The target is an RNA-binding S4 domain-containing protein from Actinomycetaceae.

Target sequence: MTTPQAPDPAYPSVPVRGEIKLGQFLKLANLVEDGSEARVAVQSGDVLVNGEVETRRGHHLSDGDVVEVDLPTGADGAVVALRD

Starting antibody Fv, numbered sequentially along each chain: VH: QVQLVQSGAEVKKPGSSVKVSCKASGYTFTRQPISWVRQAPGQGLEYLGHIYPIVGTTNYNEKFKGRVTITADKSTSTAYMELSSLRSEDTAVYYCARLGTGLEERGAIDVWGQGTMVTVSS VL: DVVMTQSPLSLPVTLGQPASISCRSSQSLQVENGNNMLNWFQQRPGQSPRRLIYKASNRVSGVPDRFSGSGSGTDFTLKISRVEAEDVGVYYCMQSLKSPRTFGQGTKLEIK

Predicted complex (target, then binder):
């Protein structure tokens, strides 16, 4: 007997206070484990902001930005949620 | 089972607008962007832009100088593309297409709608 | 915009023979770790396009191994080792590094 699989969830909204850069957000959102992994992912062209490749870890993120890291079988992602 | 089904063909006069719909099924609509690409008769492909349905964030080809508007309705799993101030050069088949994710699919257009012919003539 | 230039624009090929399509970009498509953000698509007559190759040289799952991509920076090549009747169509390169995504003009492959 097989149980129906739940639909894939939407990307989580990750709350952030103040300004955040791409490299910091990748770690905060658990899309990478550490700064070394963030650097490799960004430099390899595996990271997208709003559907476009971003190659600068220092890229400044805005509220509502969709950040993705490509994986062999799909992508992980998160949405920036700026808080007051 | 993943499908993108577009609205039917349209004939328009110069200066008017067209709005093409693209209904998605068979996957989580909010998880992947929907893009729009056109192909004029006998010509190549031209990227118009895309939308992330989860937040409505868009990215447009500047060539269209604000004439294109892409929207999404999460409740109906439907994306829309509106092109205004139509010219005869806008005569083309307009495709909606899902943007891929992951190493094999990133940046590419993986699932295409059937296309919508838009004819602009006086 | 990044300009993508394909050659040849028309490519008649005998069944079973190899085919080669060139694509050049007006800017480098290479990122710092050496990956190239270049894609190849096939559009069979009367069909929507499908992707064959990503990151210049990686074959999409389900694409026959007679298709291969190569190149880096600004010069890229799609090769078909032995052309089959089902390969008739138009082939496009597309860069996905810079906004907006841009396509080459297309190469029409025909069986002669």
């Amino acid at each position: 007997m097989t149980t129906p699989q739940a639909p894939d969830p939407a990307y989580p909204s990750v709350p952030v206070r103040g300004e955040i850069k791409l490299g910091q957000f990748l770690k905060l959102a658990n899309l990478v484990e550490d700064g070394s992994e963030a650097r490799v992912a960004v430099q390899s062209g595996d990271v997208l902001v709003n559907g476009e490749v971003e190659t600068r870890r220092g890229h400044h993120l805005s509220d509502g930005d969709v950040v993705e890291v490509d994986l062999p079988t799909g992508a992980d992602g998160a949405v920036v949620a700026l808080r007051d | 089972q993943v499908q993108l089904v577009q609205s039917g063909a349209e004939v328009k006069k110069p200066g008017s607008s067209v709005k093409v719909s693209c209904k998605a099924s068979g996957y989580t609509f909010t998880r992947q962007p929907i893009s729009w690409v056109r192909q004029a008769p006998g010509q190549g492909l031209e990227y118009l832009g895309h939308i992330y349905p989860i937040v409505g964030t868009t990215n447009y080809n500047e060539k269209f100088k604000g004439r294109v508007t892409i929207t999404a309705d999460k409740s109906t799993s439907t994306a829309y593309m509106e092109l205004s101030s139509l010219r005869s050069e806008d005569t083309a088949v307009y495709y909606c297409a899902r943007l891929g994710t992951g190493l094999e699919e990133r940046g590419a257009i993986d699932v295409w709608g059937q296309g919508t012919m838009v004819t602009v003539s006086s | 915009d990044v300009v993508m230039t394909q050659s040849p624009l028309s490519l008649p090929v005998t069944l079973g023979q190899p085919a080669s399509i060139s694509c050049r970009s007006s800017q480098s498509l290479q990122v710092e770790n050496g990956n190239n953000m270049l894609n190849w698509f096939q559009q069979r007559p009367g069909q929507s396009p499908r992707r064959l190759i990503y990151k210049a040289s990686n074959r999409v799952s389900g694409v026959p191994d007679r298709f291969s991509g190569s190149g880096s920076g600004t010069d890229f090549t799609l090769k078909i080792s032995r052309v089959e009747a089902e390969d008739v169509g138009v082939y496009y390169c597309m860069q996905s590094l810079k906004s907006p995504r841009t396509f080459g003009q297309g190469t029409k492959l025909e069986i002669k």

All structures and binding effects described here are computed predictions rather than measurements.

## Variant 1

VH T30M/G102V is combined with VL K55N. VH T30 grazes target A10, the VH G102 backbone hydrogen-bonds to target D70 and G74, and VL K55 forms a salt bridge with target D46.

The variant is predicted to bind worse than the starting design, which remains the current lead. No reliable pose emerges. Lost charge pairing or crowding by valine could be responsible.

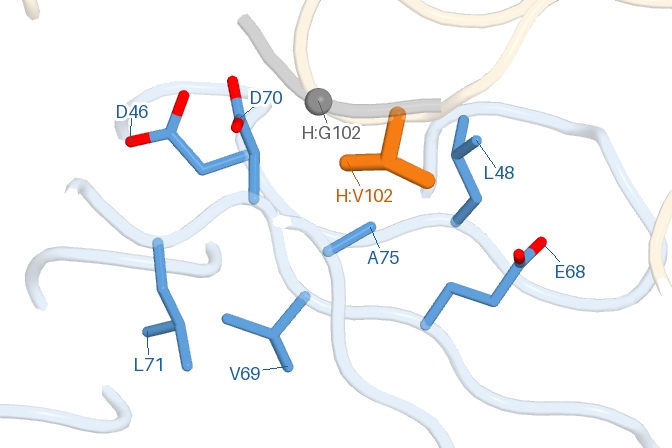
VH G102V near target D70, L71 and A75, with the old residue gray, the new one orange and target residues blue. In every panel, a dashed line is a polar contact in that particular model; only those that persist from model to model count as bonds in the text.

## Variant 2

The substitutions are VH T57L/L103I and VL E32G. VH T57 rests on target N50, VH L103 lies against target D46 and D70 to P72, and VL E32 hydrogen-bonds to target Q43.

This set is computed to be unfavorable. Its contacts are uncertain, but isoleucine's branching may fit poorly, and glycine may loosen CDR-L1.

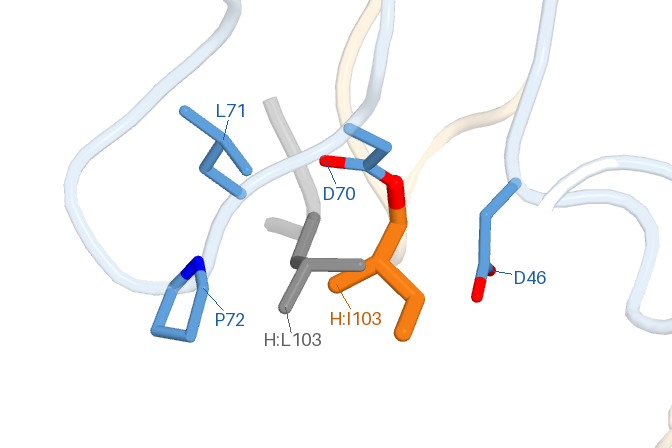
VH L103I beside target D46, D70, L71 and P72.

## Variant 3

VH Y52T accompanies VL N35Y/L97W. VH Y52 covers target N50, G51, V66 and E68, hydrogen-bonding to G51 and E68. VL N35 bonds to the target S44 backbone, and VL L97 touches target V53.

The variant comes out behind in the prediction, without a dependable pose. Threonine probably cannot span the tyrosine's patch, and the larger VL rings may clash.

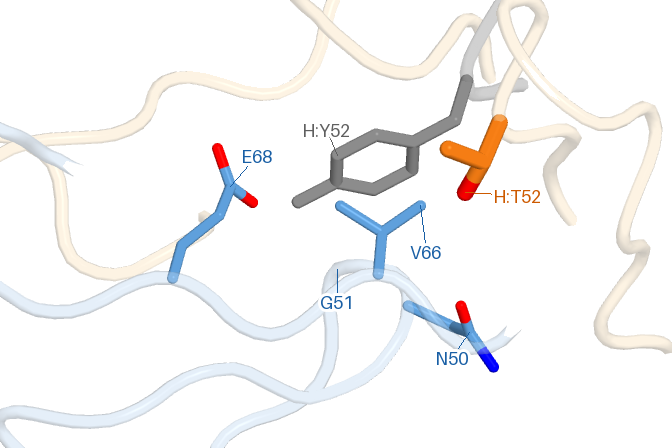
VH Y52T with target N50, G51, V66 and E68.

## Variant 4

VH N59P replaces a hydrogen-bond partner of target E52, and VL L97R replaces the leucine against target V53.

The pair is expected to reduce affinity. The complex cannot be placed reliably, but proline may distort the VH strand, and arginine seems a poor partner for a nonpolar valine.

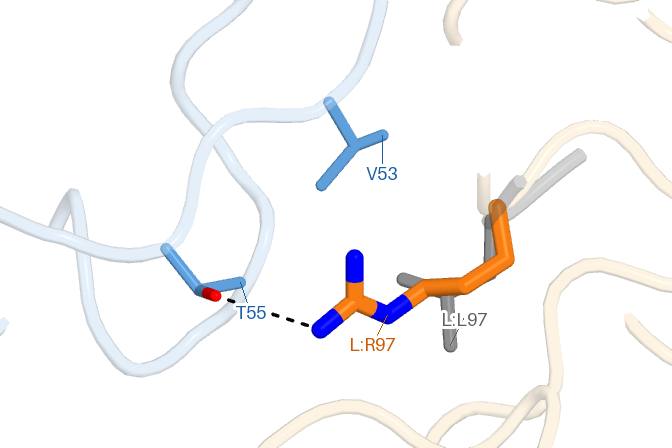
VL L97R near target V53 and T55.

## Variant 5

In VH T28R/Y52E/T101Q, the outgoing T28 hydrogen-bonds to the target D8 backbone, Y52 spans target N50, G51, V66 and E68, and T101 touches target A75.

Binding is predicted to be worse, and the binding mode is unresolved. A plausible cause is that glutamate removes the ring while bringing negative charge toward target E68.

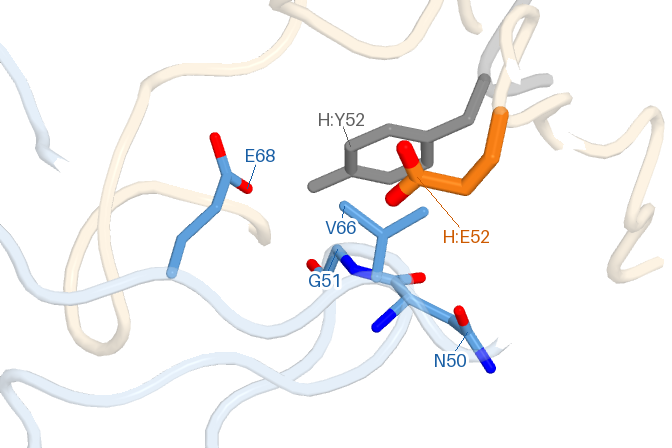
VH Y52E overlaid on the current lead's pose, with target N50, G51, V66 and E68.

## Variant 6

Next is VH H50Y/G102L/R106E. VH H50 bonds to the target N50 backbone and touches target G51 and E52. VH G102 bonds to target D70 and G74, while VH R106 lies on target D46 and L48 and salt-bridges D70.

The combination is computed to be unfavorable and yields no trustworthy pose. Charge reversal beside the aspartates is a likely liability, though added bulk could also matter.

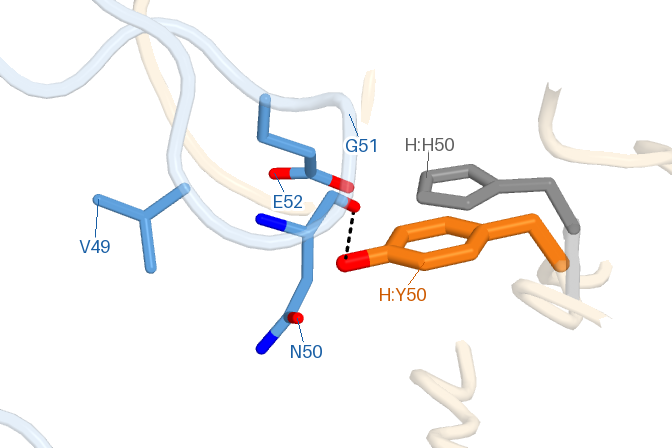
VH H50Y beside target N50, G51 and E52.

## Variant 7

VH H50Q/G102Y with VL V31S alters the histidine at target N50 to E52, the glycine at target D70 and G74, and a valine touching target S44 and T55.

In the prediction it comes out behind, with its geometry unsettled. Every VH G102 replacement so far accompanies a loss, suggesting limited room or a need for glycine's flexibility.

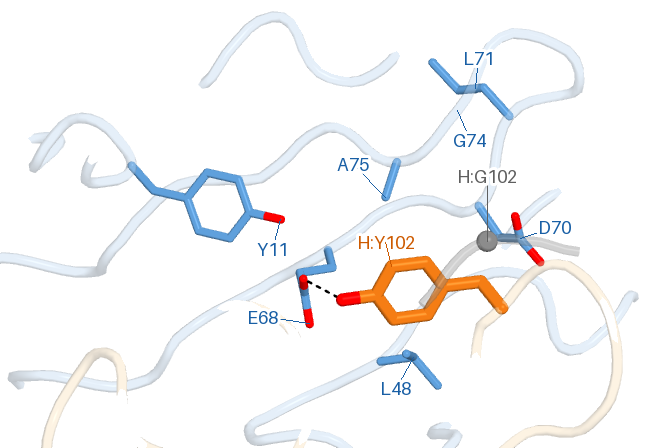
VH G102Y among target E68, D70, G74 and A75.

## Variant 8

VH H50Y/T101I changes the histidine bonded to the target N50 backbone and the threonine against target A75.

These substitutions are expected to reduce affinity. New contacts cannot be assigned, but tyrosine may be too long to reproduce the histidine's hydrogen bond.

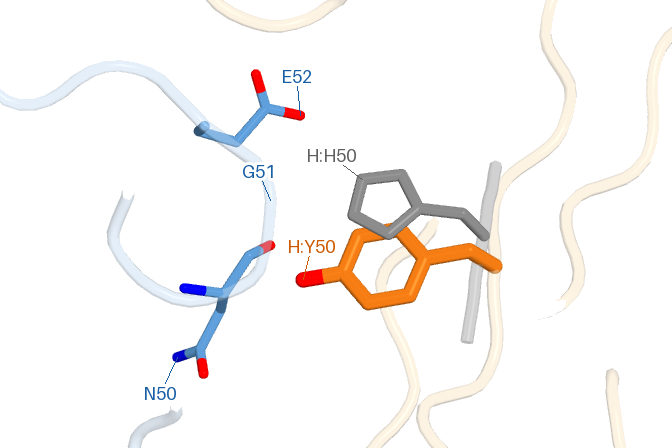
VH H50Y superimposed on the current lead's pose, near target N50, G51 and E52.

## Variant 9

VH H50Y/Y52L changes both rings facing target N50 and G51. VH Y52 also reaches target V66 and E68.

The variant is predicted to bind worse and has no well-defined pose. A tyrosine at VH 50 apparently cannot stand in for the original arrangement of rings.

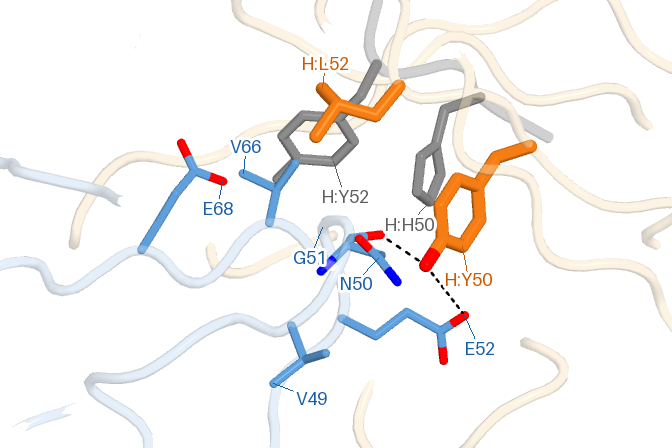
VH H50Y/Y52L with target N50, G51, V66 and E68.

## Variant 10

VH H50R/R106N is paired with VL R101A. VH H50 bonds to the target N50 backbone, VH R106 salt-bridges target D70, and VL R101 engages target E52 and the G51 backbone.

The computed effect is unfavorable, so the starting design is still the current lead. No credible pose results. The new arginine probably cannot make up for the removed salt bridges.

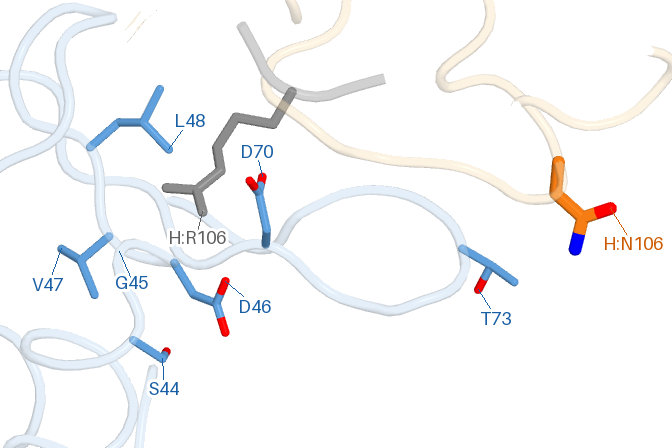
VH R106N laid onto the current lead's pose, near target D46, L48 and D70.

## Variant 11

VH E105K joins VL N33Q. VH E105 has no persistent target contact. VL N33 touches target Q43 and S44 and hydrogen-bonds to the backbones of target V40 and Q43.

This variant comes out ahead in the prediction and becomes the current lead. VL Q33 keeps the backbone bond to target Q43 and trades the V40 bond for one to the Q43 side chain, while VL M37 gains contact with target G45. VH K105 also lacks a steady partner, but its charge may suit this acidic surface. Either substitution could supply the gain.

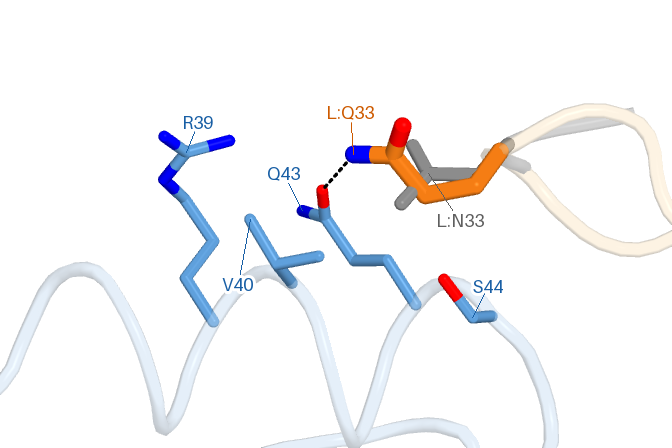
VL N33Q beside target V40, Q43 and S44.

## Variant 12

VH Y52L/T101I is combined with the reversion VL Q33N. VH Y52 covers target N50, G51, V66 and E68, VH T101 touches target A75, and VL Q33 meets target Q43 and S44.

Predicted binding is worse than for the current lead. VH L52 keeps target N50 and V66 but loses G51 and the E68 hydrogen bond. VH I101 touches target E68, VL N33 bonds to target S44, and VL S99 leaves target E52. The smaller footprint at VH 52 is a plausible cause, though not an isolated one.

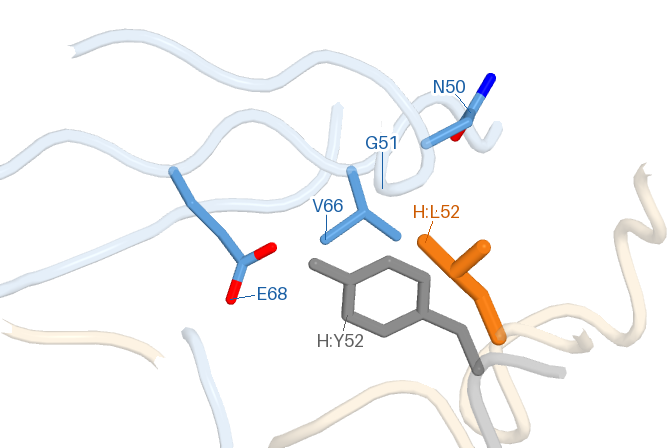
VH Y52L facing target N50, G51, V66 and E68.

## Variant 13

The substitutions are VH H50N/L103M. In the current lead, the histidine bonds to the target N50 backbone and touches G51, while the leucine lies against target D70 and bonds to it through its own backbone.

The pair is expected to reduce affinity sharply, and no reliable complex is modelled. Asparagine may lack the histidine's reach, and flexible methionine may seat CDR-H3 less firmly.

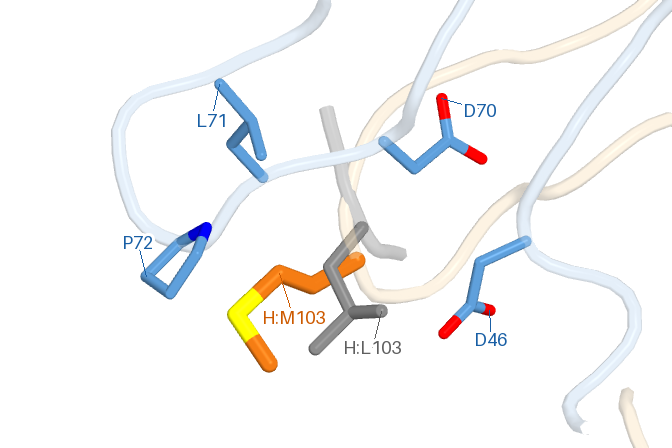
VH L103M near target D46, D70, L71 and P72.

## Variant 14

VH I54M/T57E comes with VL R101Q. VH I54 brushes target A10, Y11 and V79, VH T57 rests on target N50, and VL R101 bonds to target G51 and salt-bridges E52.

The variant falls far behind in the prediction. Its contacts are unresolved, but adding an acid and removing an arginine probably works against an already acidic site.

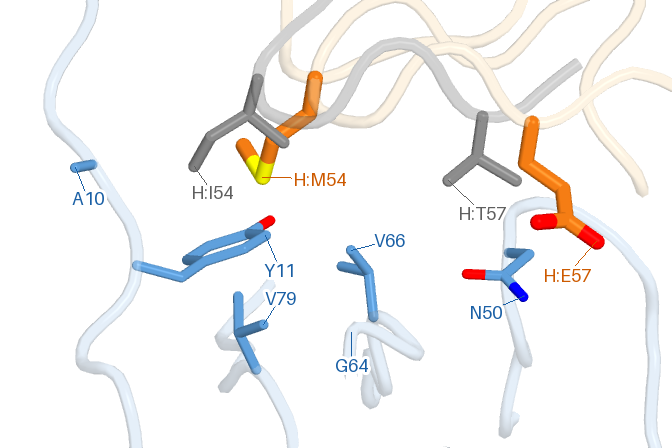
VH I54M/T57E with target Y11, N50, V66 and V79.

## Variant 15

VH T28K and VL E32S replace residues that hydrogen-bond to the target D8 backbone and to target Q43, respectively.

The result is computed to be strongly unfavorable, with no dependable pose. Both side-chain bonds may be lost, although the contacts do not readily explain so large a drop.

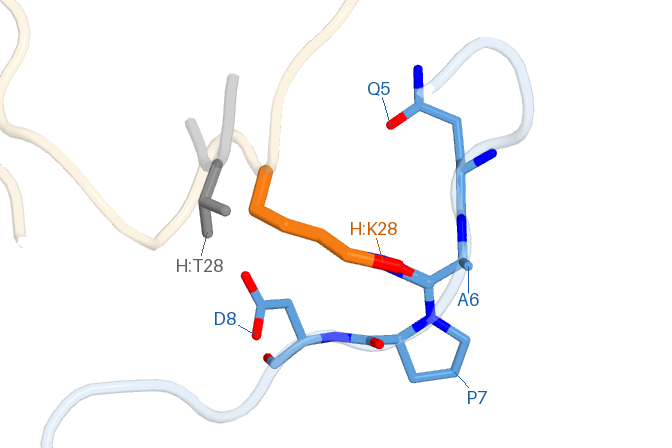
VH T28K beside target Q5, A6, P7 and D8.

## Variant 16

VH G107A is paired with VL Q33L. The glycine only skims target L48, while the glutamine touches target Q43 and S44 and hydrogen-bonds to Q43.

The variant is predicted to bind far better and becomes the current lead. VL L33 lies against target V40 and Q43 and retains the backbone bond to Q43. VH A107 still only skims target L48. VH T57 gains target V66, VH N59 bonds to the target N50 backbone, and VH T28 loses its bond to target D8. Leucine plausibly suits the helix's nonpolar valine, and alanine may stiffen CDR-H3, but their shares cannot be separated.

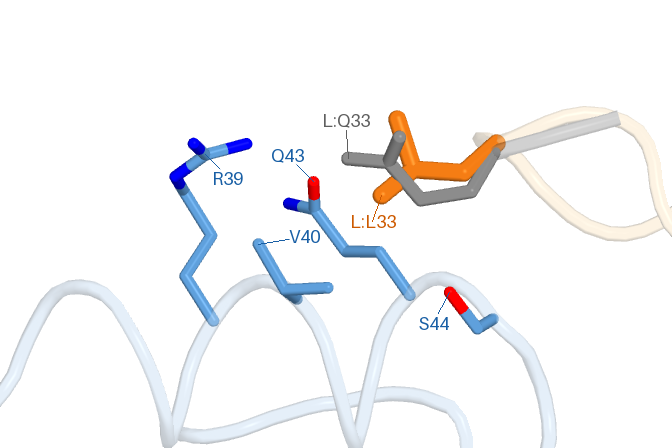
VL Q33L alongside target V40, Q43 and S44.

## Variant 17

VH T57R/A107G replaces the threonine against target N50 and V66 and reverts the alanine near target L48.

Predicted binding is about the same, and the current lead is kept. The pose shifts, and VH R57 retains target N50, salt-bridges D65 and bonds to the D63 and G64 backbones. VH G107 has no persistent contact. The arginine's new bonds may be offset by losing the alanine, or may simply add little.

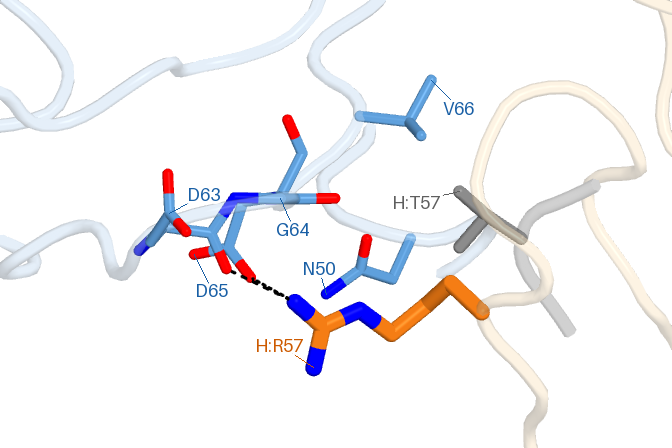
VH T57R with target N50, D63, G64 and D65.

## Variant 18

VH T57R/G100N/T101I leaves VH A107 in place. VH T57 touches target N50 and V66, whereas neither VH G100 nor VH T101 has a steady contact in the current lead.

The set is expected to enhance affinity and is carried forward. In a shifted pose, VH R57 again engages target D63, G64 and D65. VH N100 has no steady partner, and VH I101 grazes target L48. VH T28 regains its bond to target D8, VH I54 and V55 settle on target Y11 and V79, and VH N59 loses its bond to target N50. Arginine may pay off when VH A107 is retained, or the CDR-H3 substitutions may help shape the loop. VH T101I, also present in variants 8 and 12, appears tolerable here.

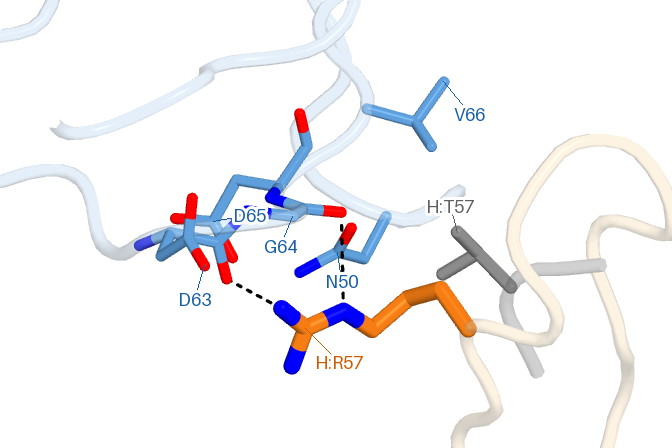
VH T57R near target N50 and D63 to V66.

## What the predictions favor

Variant 18 is the overall best and is predicted to bind far better than the starting design. It carries VH T57R/G100N/T101I/E105K/G107A and VL N33L.

Final sequence: VH: QVQLVQSGAEVKKPGSSVKVSCKASGYTFTRQPISWVRQAPGQGLEYLGHIYPIVGRTNYNEKFKGRVTITADKSTSTAYMELSSLRSEDTAVYYCARLNIGLEKRAAIDVWGQGTMVTVSS VL: DVVMTQSPLSLPVTLGQPASISCRSSQSLQVELGNNMLNWFQQRPGQSPRRLIYKASNRVSGVPDRFSGSGSGTDFTLKISRVEAEDVGVYYCMQSLKSPRTFGQGTKLEIK

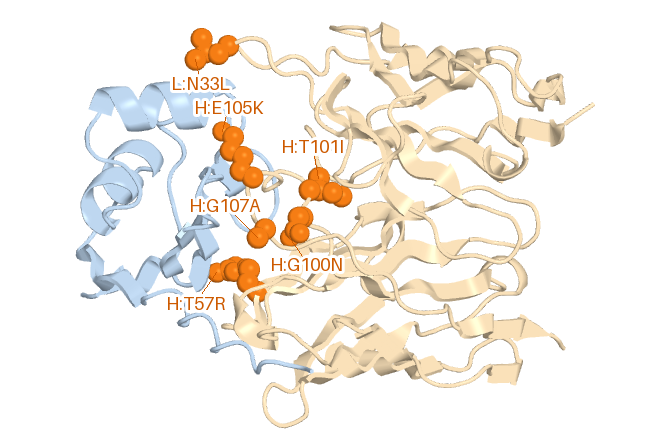
The final complex, with the target pale blue, the binder pale orange and side chains that differ from the start as orange spheres.

No substitution is tested alone, so preferences at single positions are inferences. Over target N50, G51, V66 and E68, the predictions favor rings that both pack and hydrogen-bond: histidine at VH 50 and tyrosine at VH 52. Along the target helix, they favor leucine at VL 33 against V40, with VL E32 and N35 bonding to the backbones of target Q43 and S44. Aliphatic side chains suit VH 54 and 55 near target V79, VH 103 against target L48 and D70, and VL 97 against target V53.

Around the target's acids, the predictions favor basic residues: VH R31 at target D8, VH R57 at target D65, and VL K55 at target D46 and D70. They also favor keeping VH T28 and VL R101, which bond to the target backbone.

The changes to avoid, according to the predictions, are replacing the VH 50 and 52 rings, adding bulk at VH G102, exchanging VH L103 even for similar residues, and introducing acids or removing basic residues near the target's acidic surface.